# Designing an antibody Fv against a bacterial SCP-2 sterol transfer family protein

Target, a bacterial SCP-2 sterol transfer family protein: MSLQSFTEQVAKIASTATGLKGSVKFSFNEGVVFIDPTQQPYAVSNDNKDADCTISLSLDDAMKLLSGELNPVTAFMFGKLKVSGDTGIAMKIAQIIGK

Starting Fv, numbered sequentially along each chain: VH: EVQLQQSGAELVRPGASVKLSCTASGFRILLFIIHWVKQRPEQGLEWIGRISALVDVTRYAPKFQDKATITADTSSNTAYLQLSSLTSEDTAVYYCTRTDPFGLISFQYWGQGTTLTVSS VL: DIQMTQTTSSLSASLGDRVTISCRASQDIYNSLNWYQQKPDGTVKLLIYYTSFLLSGVPSRFSGSGSGTDYSLTISNLEQEDIATYFCQQDFSALDTFGGGTKVEIK

Folding the sequences together gives this model.
Amino acid sequence: MSLQSFTEQVAKIASTATGLKGSVKFSFNEGVVFIDPTQQPYAVSNDNKDADCTISLSLDDAMKLLSGELNPVTAFMFGKLKVSGDTGIAMKIAQIIGK
Amino acid sequence: EVQLQQSGAELVRPGASVKLSCTASGFRILLFIIHWVKQRPEQGLEWIGRISALVDVTRYAPKFQDKATITADTSSNTAYLQLSSLTSEDTAVYYCTRTDPFGLISFQYWGQGTTLTVSS
Amino acid sequence: DIQMTQTTSSLSASLGDRVTISCRASQDIYNSLNWYQQKPDGTVKLLIYYTSFLLSGVPSRFSGSGSGTDYSLTISNLEQEDIATYFCQQDFSALDTFGGGTKVEIK
């Protein structure tokens, strides 16, 4: 799985997404995928900008989430996925226990 | 309003194949994971497998690996379950359901079920 | 494969009773356990996800508990509409599995 391939999948999601109230950055060892919600459709790039919410995980685990191979709860509980910044934005992307 | 509409009942002979459909409204199947579940008469629920159309990945329970083929057509917003080499053990109701790849809630939305009868 | 066992296949109870349905996993599933209700007409509803979280719109008389390999669904005050079969399901592993179901009847 490549950063380019993941970026293309995120762009598909972003093409119809609405309601995101701040910028989101997926952070991998291979680079980043940055989502800017101030444009329609949302702009997606690999520019490493500061974001309102940063989601850190391996690229392999990100693909496992998209395929349904990895449970989001398991990812959070075992530290495979970490969130920094505005956690309300992360909740729109993934459901978290307690909502 | 999220809905999954399944194709109508099927009566087929042993050895044939059948293709069942599950059409989504209120969401795009491209962005969700579609699952298929089998229930034999007076029996429990069995998970058959899933498809993620976004990344074009399917997964099957081992029991169904050589029986079932799950596909999706994003242009018609429809998922399919194909069953091959039908036997009486394939007589069941088949449900489709969905999960969100990033969501915590499991199978919240279910199709109405499609009854398949395999009779000689 | 993670096997899910509901040892009680059928139970009868009176209206107003407290009913507890058990579910056991063949290995630790780290609370990744969901409960479903199937009415006699075949309609399936999610009741509880992640062991104890009640889906919006599900009556508060339903509750879930457990950890490790042992989980339960409790109906605190059985009502006529609760006549159904109840299934547990684990989604910890990439291979989802269901319990065999527990049918609840009013005696």
């Amino acid at each position: 799985m490549s950063l380019q391939s993941f970026t293309e999948q995120v762009a598909k999601i972003a093409s119809t997404a609405t309601g995101l109230k701040g910028s989101v950055k997926f952070s991998f060892n291979e680079g980043v995928v940055f989502i800017d919600p101030t444009q329609q459709p949302y702009a997606v790039s690999n520019d490493n900008k500061d974001a309102d919410c940063t989601i850190s995980l391996s690229l392999d685990d990100a693909m496992k989430l998209l395929s349904g191979e990895l449970n989001p709860v398991t990812a959070f509980m075992f530290g495979k996925l970490k969130v920094s910044g505005d956690t309300g934005i992360a909740m729109k992307i993934a459901q978290i226990i307690g909502k | 309003e999220v809905q999954l509409q399944q194709s109508g009942a099927e009566l087929v002979r042993p050895g044939a194949s059948v293709k069942l459909s599950c059409t989504a409204s209120g969401f795009r199947i491209l962005l969700f994971i579609i699952h298929w579940v089998k229930q034999r008469p007076e029996q429990g629920l069995e998970w058959i497998g899933r498809i993620s159309a976004l990344v074009d990945v399917t997964r099957y329970a081992p029991k169904f690996q050589d029986k079932a083929t799950i596909t999706a057509d994003t242009s018609s917003n429809t998922a399919y379950l194909q069953l091959s080499s039908l036997t009486s053990e394939d007589t069941a109701v088949y449900y489709c359901t969905r999960t969100d790849p990033f969501g915590l809630i499991s199978f919240q939305y279910w199709g109405q079920g499609t009854t398949l009868t395999v009779s000689s | 494969d993670i096997q899910m066992t509901q040892t009680t296949s059928s139970l009868s109870a009176s209206l107003g009773d407290r009913v507890t349905i058990s579910c056991r996993a063949s290995q630790d599933i780290y609370n990744s356990l969901n409960w479903y209700q199937q009415k006699p007409d075949g309609t399936v509803k999610l009741l509880i996800y992640y062991t104890s979280f009640l889906l919006s719109g599900v009556p508060s008389r339903f509750s879930g508990s457990g950890s490790g390999t042992d989980y339960s669904l409790t109906i605190s005050n059985l009502e006529q509409e609760d006549i159904a079969t109840y299934f547990c399901q684990q989604d910890f592993s990439a291979l989802d599995t269901f319990g065999g179901g527990t049918k609840v009847e009013i005696k």

All structures and effects on binding described here are computed predictions, not laboratory measurements.

## Trial 1: VH L31F, VH D100R and VL S32M

Do VH L31F, VH D100R and VL S32M make the starting design less effective at binding the target?

Prediction: No, more effective. In CDR-H1, VH Leu31 touches only target Ile13, while the broader Phe also reaches Lys12 and Gly98. In CDR-H3, VH Asp100 has no lasting contact, but the longer Arg hydrogen-bonds to the backbone of target Ile97. In CDR-L1, VL Ser32 grazes target Asn71 and Thr74, whereas the flexible Met lies against both and Val73. VH Leu104 loses its own contact with target Val73.

Each mutation plausibly bridges a gap, though their shares cannot be separated. All three carry forward in what becomes the current lead.

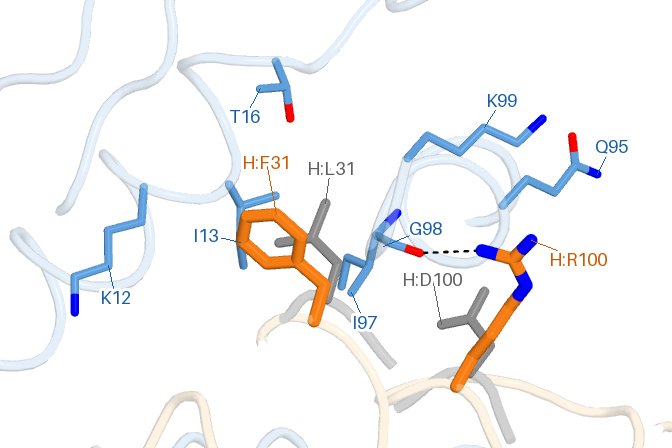
VH L31F and D100R near target Lys12, Ile13, Ile97 and Gly98, with old side chains gray, new ones orange and target residues blue. Each close-up shows one of several predicted models, with close polar atoms joined by dashes; the text counts only contacts that most of the models share.

## Trial 2: VH R59A and VH P101W

How would you describe the impact of VH R59A and VH P101W on binding?

Prediction: Strongly negative, most likely. Ala59 in CDR-H2 cannot form the salt bridge that VH Arg59 makes with target Glu69. VH Trp101 keeps proline's contacts with target Leu66 and Ile97 and adds Ile13 and Leu65. However, VH Arg50 also loses its salt bridge to target Glu69, and VH Arg100 its backbone hydrogen bond. Extra hydrophobic contact apparently cannot repay these polar losses. The current lead stays.

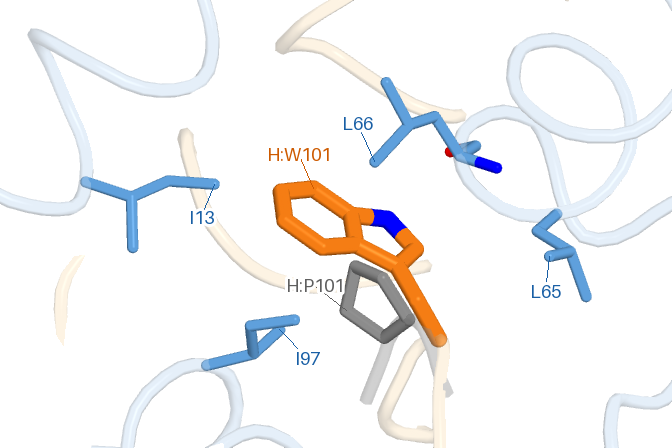
VH P101W with target Ile13, Leu65, Leu66 and Ile97.

## Trial 3: VH R100S and VH G103S

Consider VH R100S and VH G103S, both in CDR-H3. Do they raise, lower or preserve binding?

Prediction: They lower it sharply. VH Ser100 only brushes target Ile97 and Gly98, losing arginine's hydrogen bond. VH Ser103, like the glycine before it, hardly meets target Pro72. The shorter reach at position 100 is a likely cause, although replacing glycine could also strain the loop. Neither mutation is kept.

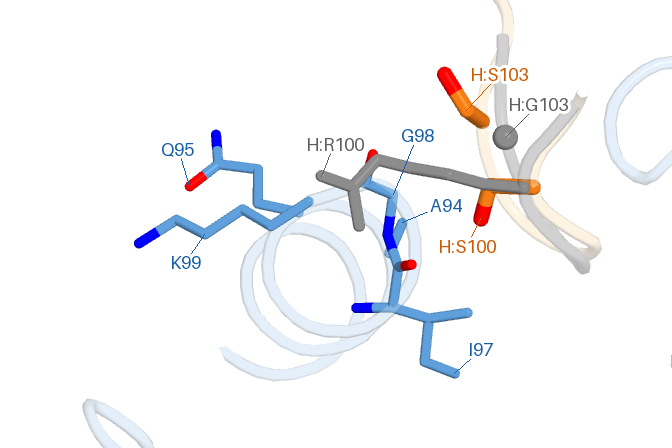
VH R100S and G103S beside target Ala94, Ile97 and Gly98.

## Trial 4: VH L54N, VH F102W and VL A94Q

Do VH L54N, VH F102W and VL A94Q strengthen binding?

Prediction: No, binding gets much weaker. In the current lead, VH Leu54 rests on target Gln9 and Ile13, VH Phe102 sits among target Leu65, Leu66, Ala94 and Ile97, and VL Ala94 touches target Glu69. The variant yields no reliable bound arrangement, so its contacts cannot be read. Asn may be too polar or Trp too bulky for these largely hydrophobic spots, but that is conjecture. All three are dropped.

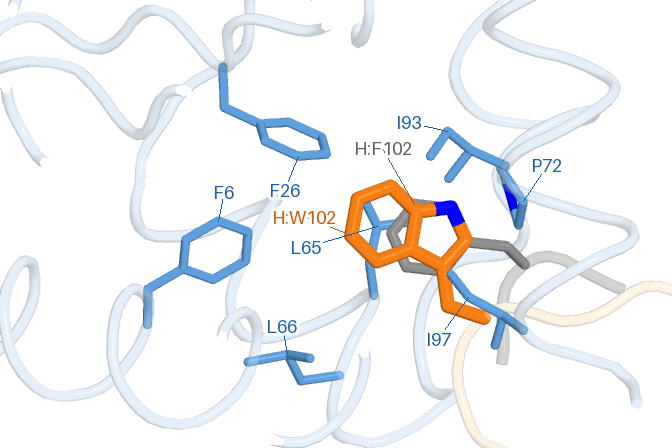
VH F102W with target Leu65, Leu66, Ile93 and Ile97.

## Trial 5: VH V57I

Should we worry that VH V57I might spoil binding?

Prediction: No, it seems to leave binding alone. Both Val and Ile at this CDR-H2 position lean on target Ser67, at the end of a helix. The extra carbon finds no new partner, suggesting that either branched side chain will do. The current lead retains Val.

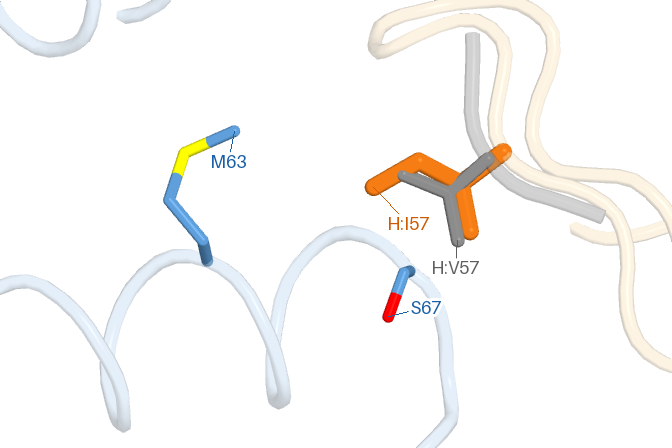
VH V57I near target Met63 and Ser67.

## Trial 6: VH R50Q and VH P101F

How would you characterise the impact of VH R50Q and VH P101F on the bound state?

Prediction: The bound state is destabilised. VH Gln50 preserves arginine's hydrogen bonds to the backbone of target Ser67 and Gly68. It loses the packing against target Gly68 and Glu69 and, being neutral, the salt bridge. The bridge from VH Arg59 disappears too. VH Phe101 touches the same target Leu66 and Ile97 as proline. Losing the charge pairing seems the likelier cost, and the current lead stands.

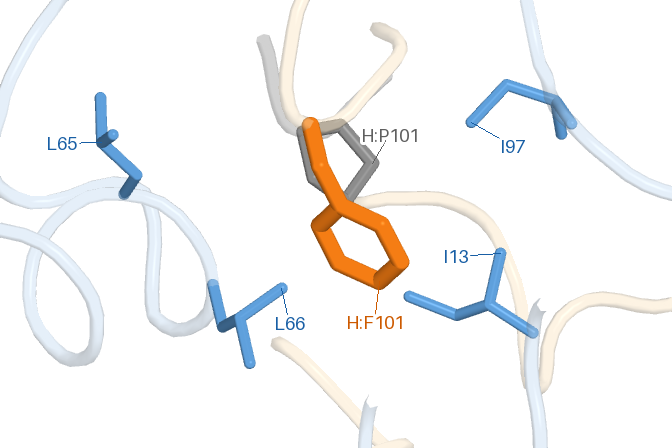
VH P101F with target Ile13, Leu65, Leu66 and Ile97.

## Trial 7: VH F32L

Does VH F32L make the Fv less effective at binding?

Prediction: No, more effective. Phe and Leu at this CDR-H1 position both lie against Gly98 in the target's tail, so the contacts do not explain the gain. The smaller side chain may simply settle more easily there. VH Leu32 joins the current lead.

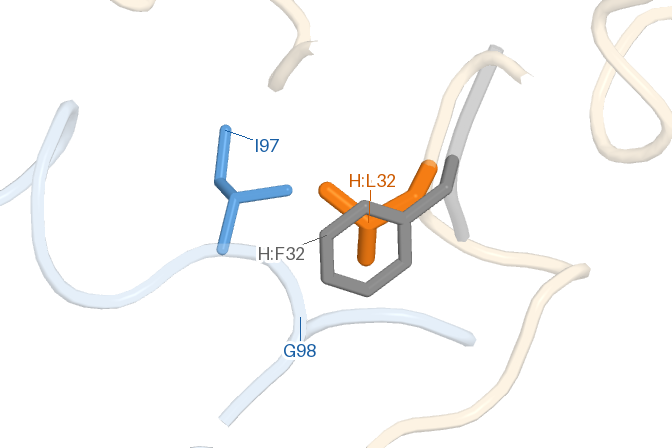
VH F32L beside target Ile97 and Gly98.

## Trial 8: VH R50K, VL Y30F and VL A94N

What impact would you expect VH R50K, VL Y30F and VL A94N to have on binding?

Prediction: A large negative one, most likely. VH Lys50 keeps a hydrogen bond to the backbone of target Gly68 but, despite its charge, loses the packing and the salt bridge to Glu69. VL Phe30 still covers target Met77 and Phe78, and VL Asn94 still touches Glu69. VH Arg100 also loses its backbone bond.

Arginine's flat, forked tip can engage a backbone and a carboxylate together, which lysine may not manage here. The current lead is unchanged.

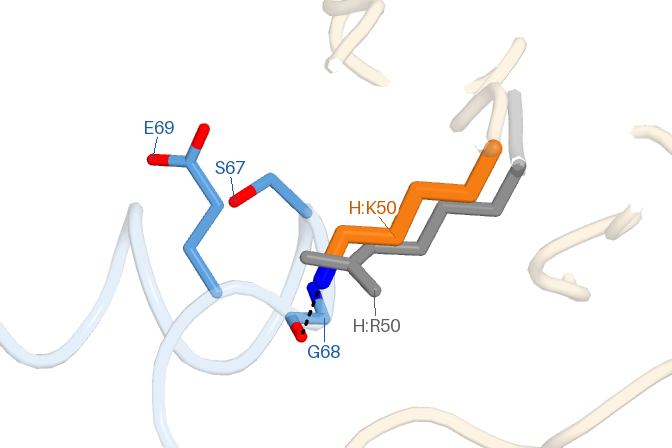
VH R50K with target Ser67, Gly68 and Glu69.

## Trial 9: VH F107E and VL M32N

Take VH F107E and VL M32N. Do they raise, lower or preserve binding?

Prediction: They lower it greatly. VL Asn32 gains a hydrogen bond to target Thr74 but gives up methionine's packing on Asn71 and Val73. Neither Phe nor Glu at VH 107 holds a contact with the target, though a charge at the base of CDR-H3 could disturb the loop or the pairing of VH with VL. Either mutation could be responsible, and both are discarded.

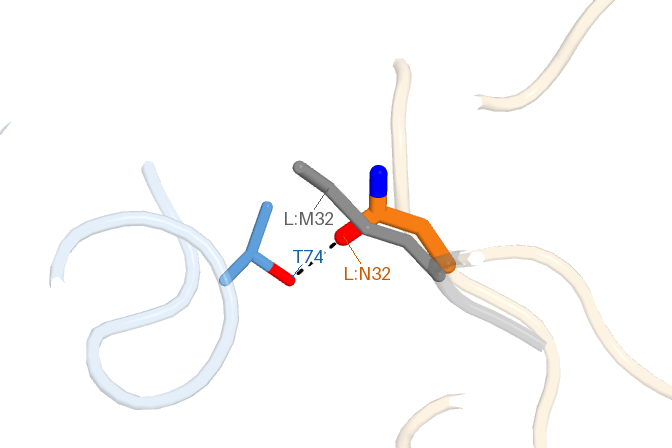
VL M32N beside target Thr74, with the old binder laid onto the new pose.

## Trial 10: VH L104V and VL D91E

Do VH L104V and VL D91E strengthen binding?

Prediction: No, binding stays about the same. Shortening VH Leu104 to Val moves its contact from target Pro72 to Val73. VL residue 91 hydrogen-bonds to target Asn71 through its own backbone, which Glu offers just as Asp does. Elsewhere, VH Phe102 gains target Ile93, while VH Ser52 loses a hydrogen bond to target Leu66 and VL Tyr50 leaves Val73. These shifts appear to balance, and the current lead remains.

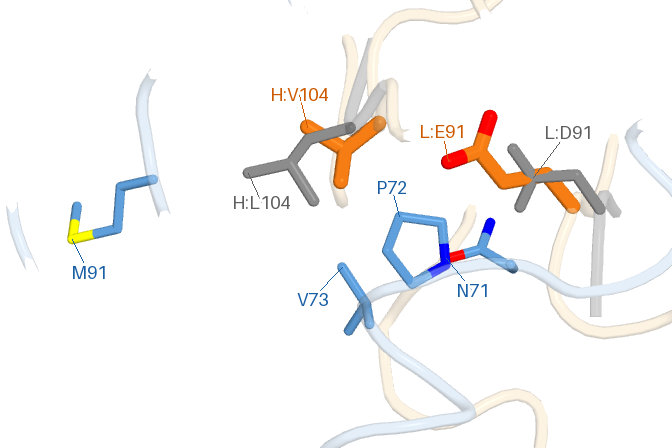
VH L104V and VL D91E near target Asn71, Pro72, Val73 and Met91.

## Trial 11: VH P101I and VL A94S

Is there reason to fear that VH P101I and VL A94S will spoil binding?

Prediction: No, they should enhance it. In CDR-L3, VL Ser94 keeps alanine's contact with target Glu69 and adds a hydrogen bond, as suits a small hydroxyl beside a carboxylate. VH Ile101 stays on target Leu66 but leaves Ile97, which VH Phe31 now touches. VH Phe102 also reaches target Ile93.

The new bond and the repacking could each contribute. Both mutations enter the current lead.

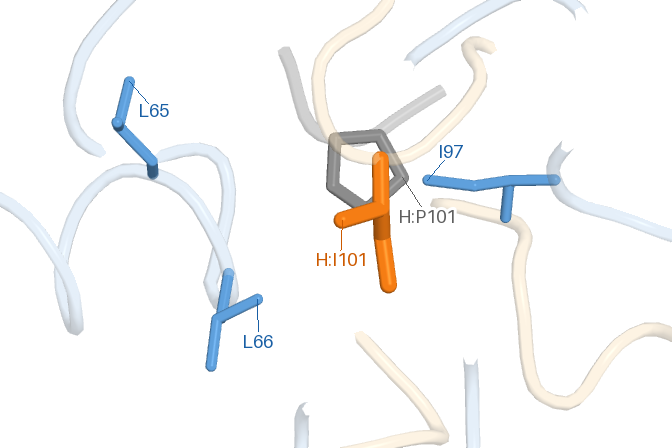
VH P101I with target Leu65, Leu66 and Ile97.

## Trial 12: VH G103Y and VL M32Q

How do VH G103Y and VL M32Q affect the bound state?

Prediction: The bound state is greatly destabilised. VL Gln32 hydrogen-bonds to target Thr74 but, like Asn earlier, abandons Asn71 and Val73. VH Tyr103 reaches target Asn71, where glycine only skimmed Pro72 and Ala94. Around it, VH Arg100 loses its bond to target Ile97, VH Phe102 leaves Ala94 and VH Leu104 leaves Pro72. The ring may be displacing CDR-H3, though the loss of Met could matter as well. Neither is adopted.

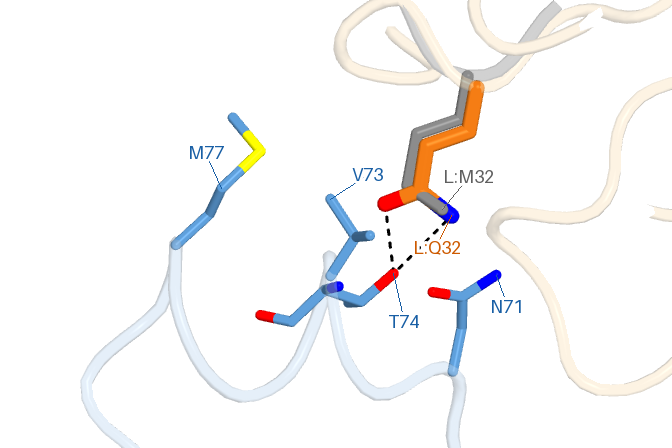
VL M32Q with target Asn71, Val73, Thr74 and Met77.

## Trial 13: VH I33M

Does VH I33M leave the Fv less effective at binding?

Prediction: Yes, far less effective. In CDR-H1, VH Ile33 lightly brushes target Leu66, Ser67 and Gly68, whereas Met presses against the last two. Meanwhile, VH Phe31 and Arg100 both lose hold of target Ile97, and VH Leu104 leaves Pro72. The longer side chain may shift the fit, gaining contact locally at the expense of more useful ones. Ile stays.

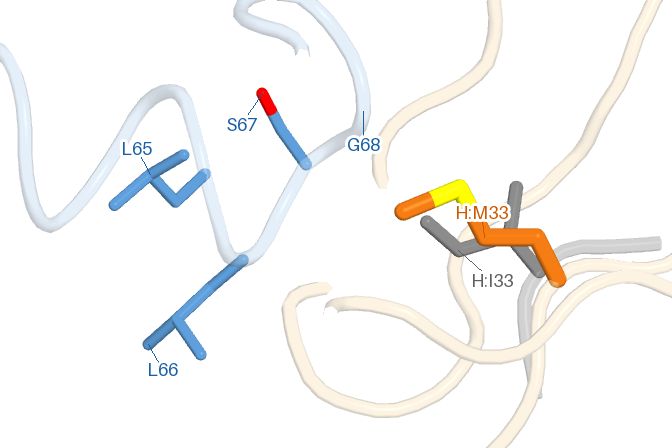
VH I33M beside target Leu66, Ser67 and Gly68.

## Trial 14: VH F27L, VH I101L and VL Y50D

How would you describe the combined impact of VH F27L, VH I101L and VL Y50D on binding?

Prediction: Negative, most likely. VH Leu27 meets target Gly98 more closely than Phe does, and VH Leu101 keeps the contact with target Leu66. In CDR-L2, however, VL Tyr50 covers target Val73, and the short, charged Asp holds no contact. Uncovering that hydrophobic residue is the most visible cost, though it is not tested alone. The current lead holds.

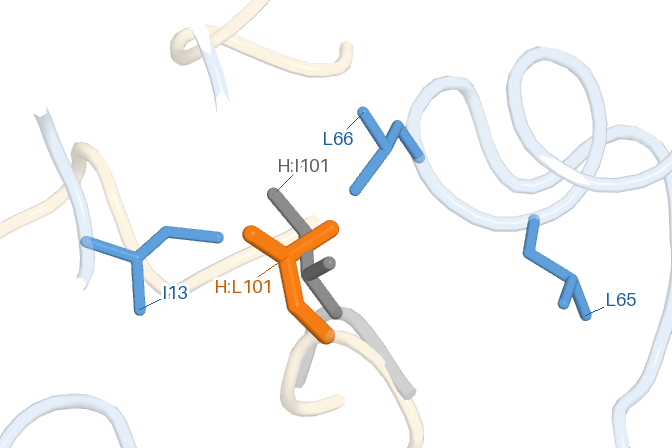
VH I101L with target Ile13, Leu65 and Leu66.

## Trial 15: VH R28W

Consider VH R28W. Does it raise, lower or preserve binding?

Prediction: It lowers it. In CDR-H1, VH Arg28 lies against Lys99, the target's last residue, while Trp finds no stable partner. VH Phe31 and Arg100 also let go of target Ile97. A long, flexible side chain seems to suit this tail better than a rigid ring, so Arg is retained.

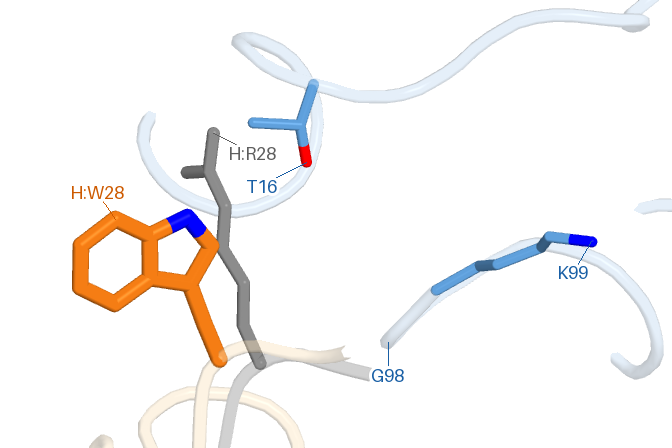
VH R28W near target Thr16, Gly98 and Lys99.

## The final design

The best design overall comes from trial 11 and carries VH L31F, F32L, D100R and P101I with VL S32M and A94S. It is predicted to bind far better than the starting Fv, through a confidently modelled interface.

Final sequence: VH: EVQLQQSGAELVRPGASVKLSCTASGFRILFLIIHWVKQRPEQGLEWIGRISALVDVTRYAPKFQDKATITADTSSNTAYLQLSSLTSEDTAVYYCTRTRIFGLISFQYWGQGTTLTVSS VL: DIQMTQTTSSLSASLGDRVTISCRASQDIYNMLNWYQQKPDGTVKLLIYYTSFLLSGVPSRFSGSGSGTDYSLTISNLEQEDIATYFCQQDFSSLDTFGGGTKVEIK

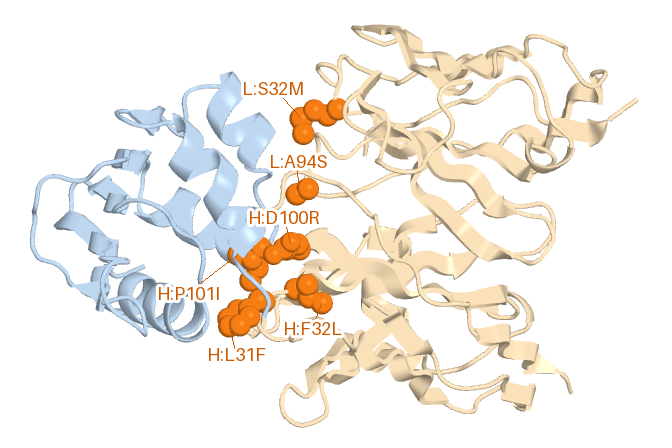
The whole final complex, with the target pale blue, the binder pale orange and side chains that differ from the start as orange spheres.

## What this target wants from a binder

At the target's Gly68–Glu69 loop, the predictions favor arginines at VH 50 and 59 for salt bridges, with a small hydrogen-bond donor, Ser, at VL 94. At the target's tail, they favor VH Arg100 reaching the backbone of Ala94 and Ile97, supported by VH Arg28, Phe31 and Leu32. Every variant seen to lose the bond to target Ile97 is predicted to bind less well.

The target's helices call mostly for hydrophobic partners. VH Phe31 and Leu54 cover target Lys12 and Ile13, VH Ile101 meets Leu66, and VH Phe102 sits among Leu65, Leu66, Ile93, Ala94 and Ile97. VL Tyr30, Met32, Tyr50 and Phe92 together cover target Val73, Thr74, Met77 and Phe78. Conservative changes appear tolerated at VH 57 and, as a pair, at VH 104 and VL 91.

The predictions argue against Met at VH 33 and Trp at VH 28. Less certainly, since these come with other mutations, they disfavor replacing VH Arg50, Arg59, Arg100 or Gly103, aromatic rings at VH 101, and polar replacements for VL Met32 or Tyr50. An added contact seems worthwhile only when the hold on the target's loop and tail survives.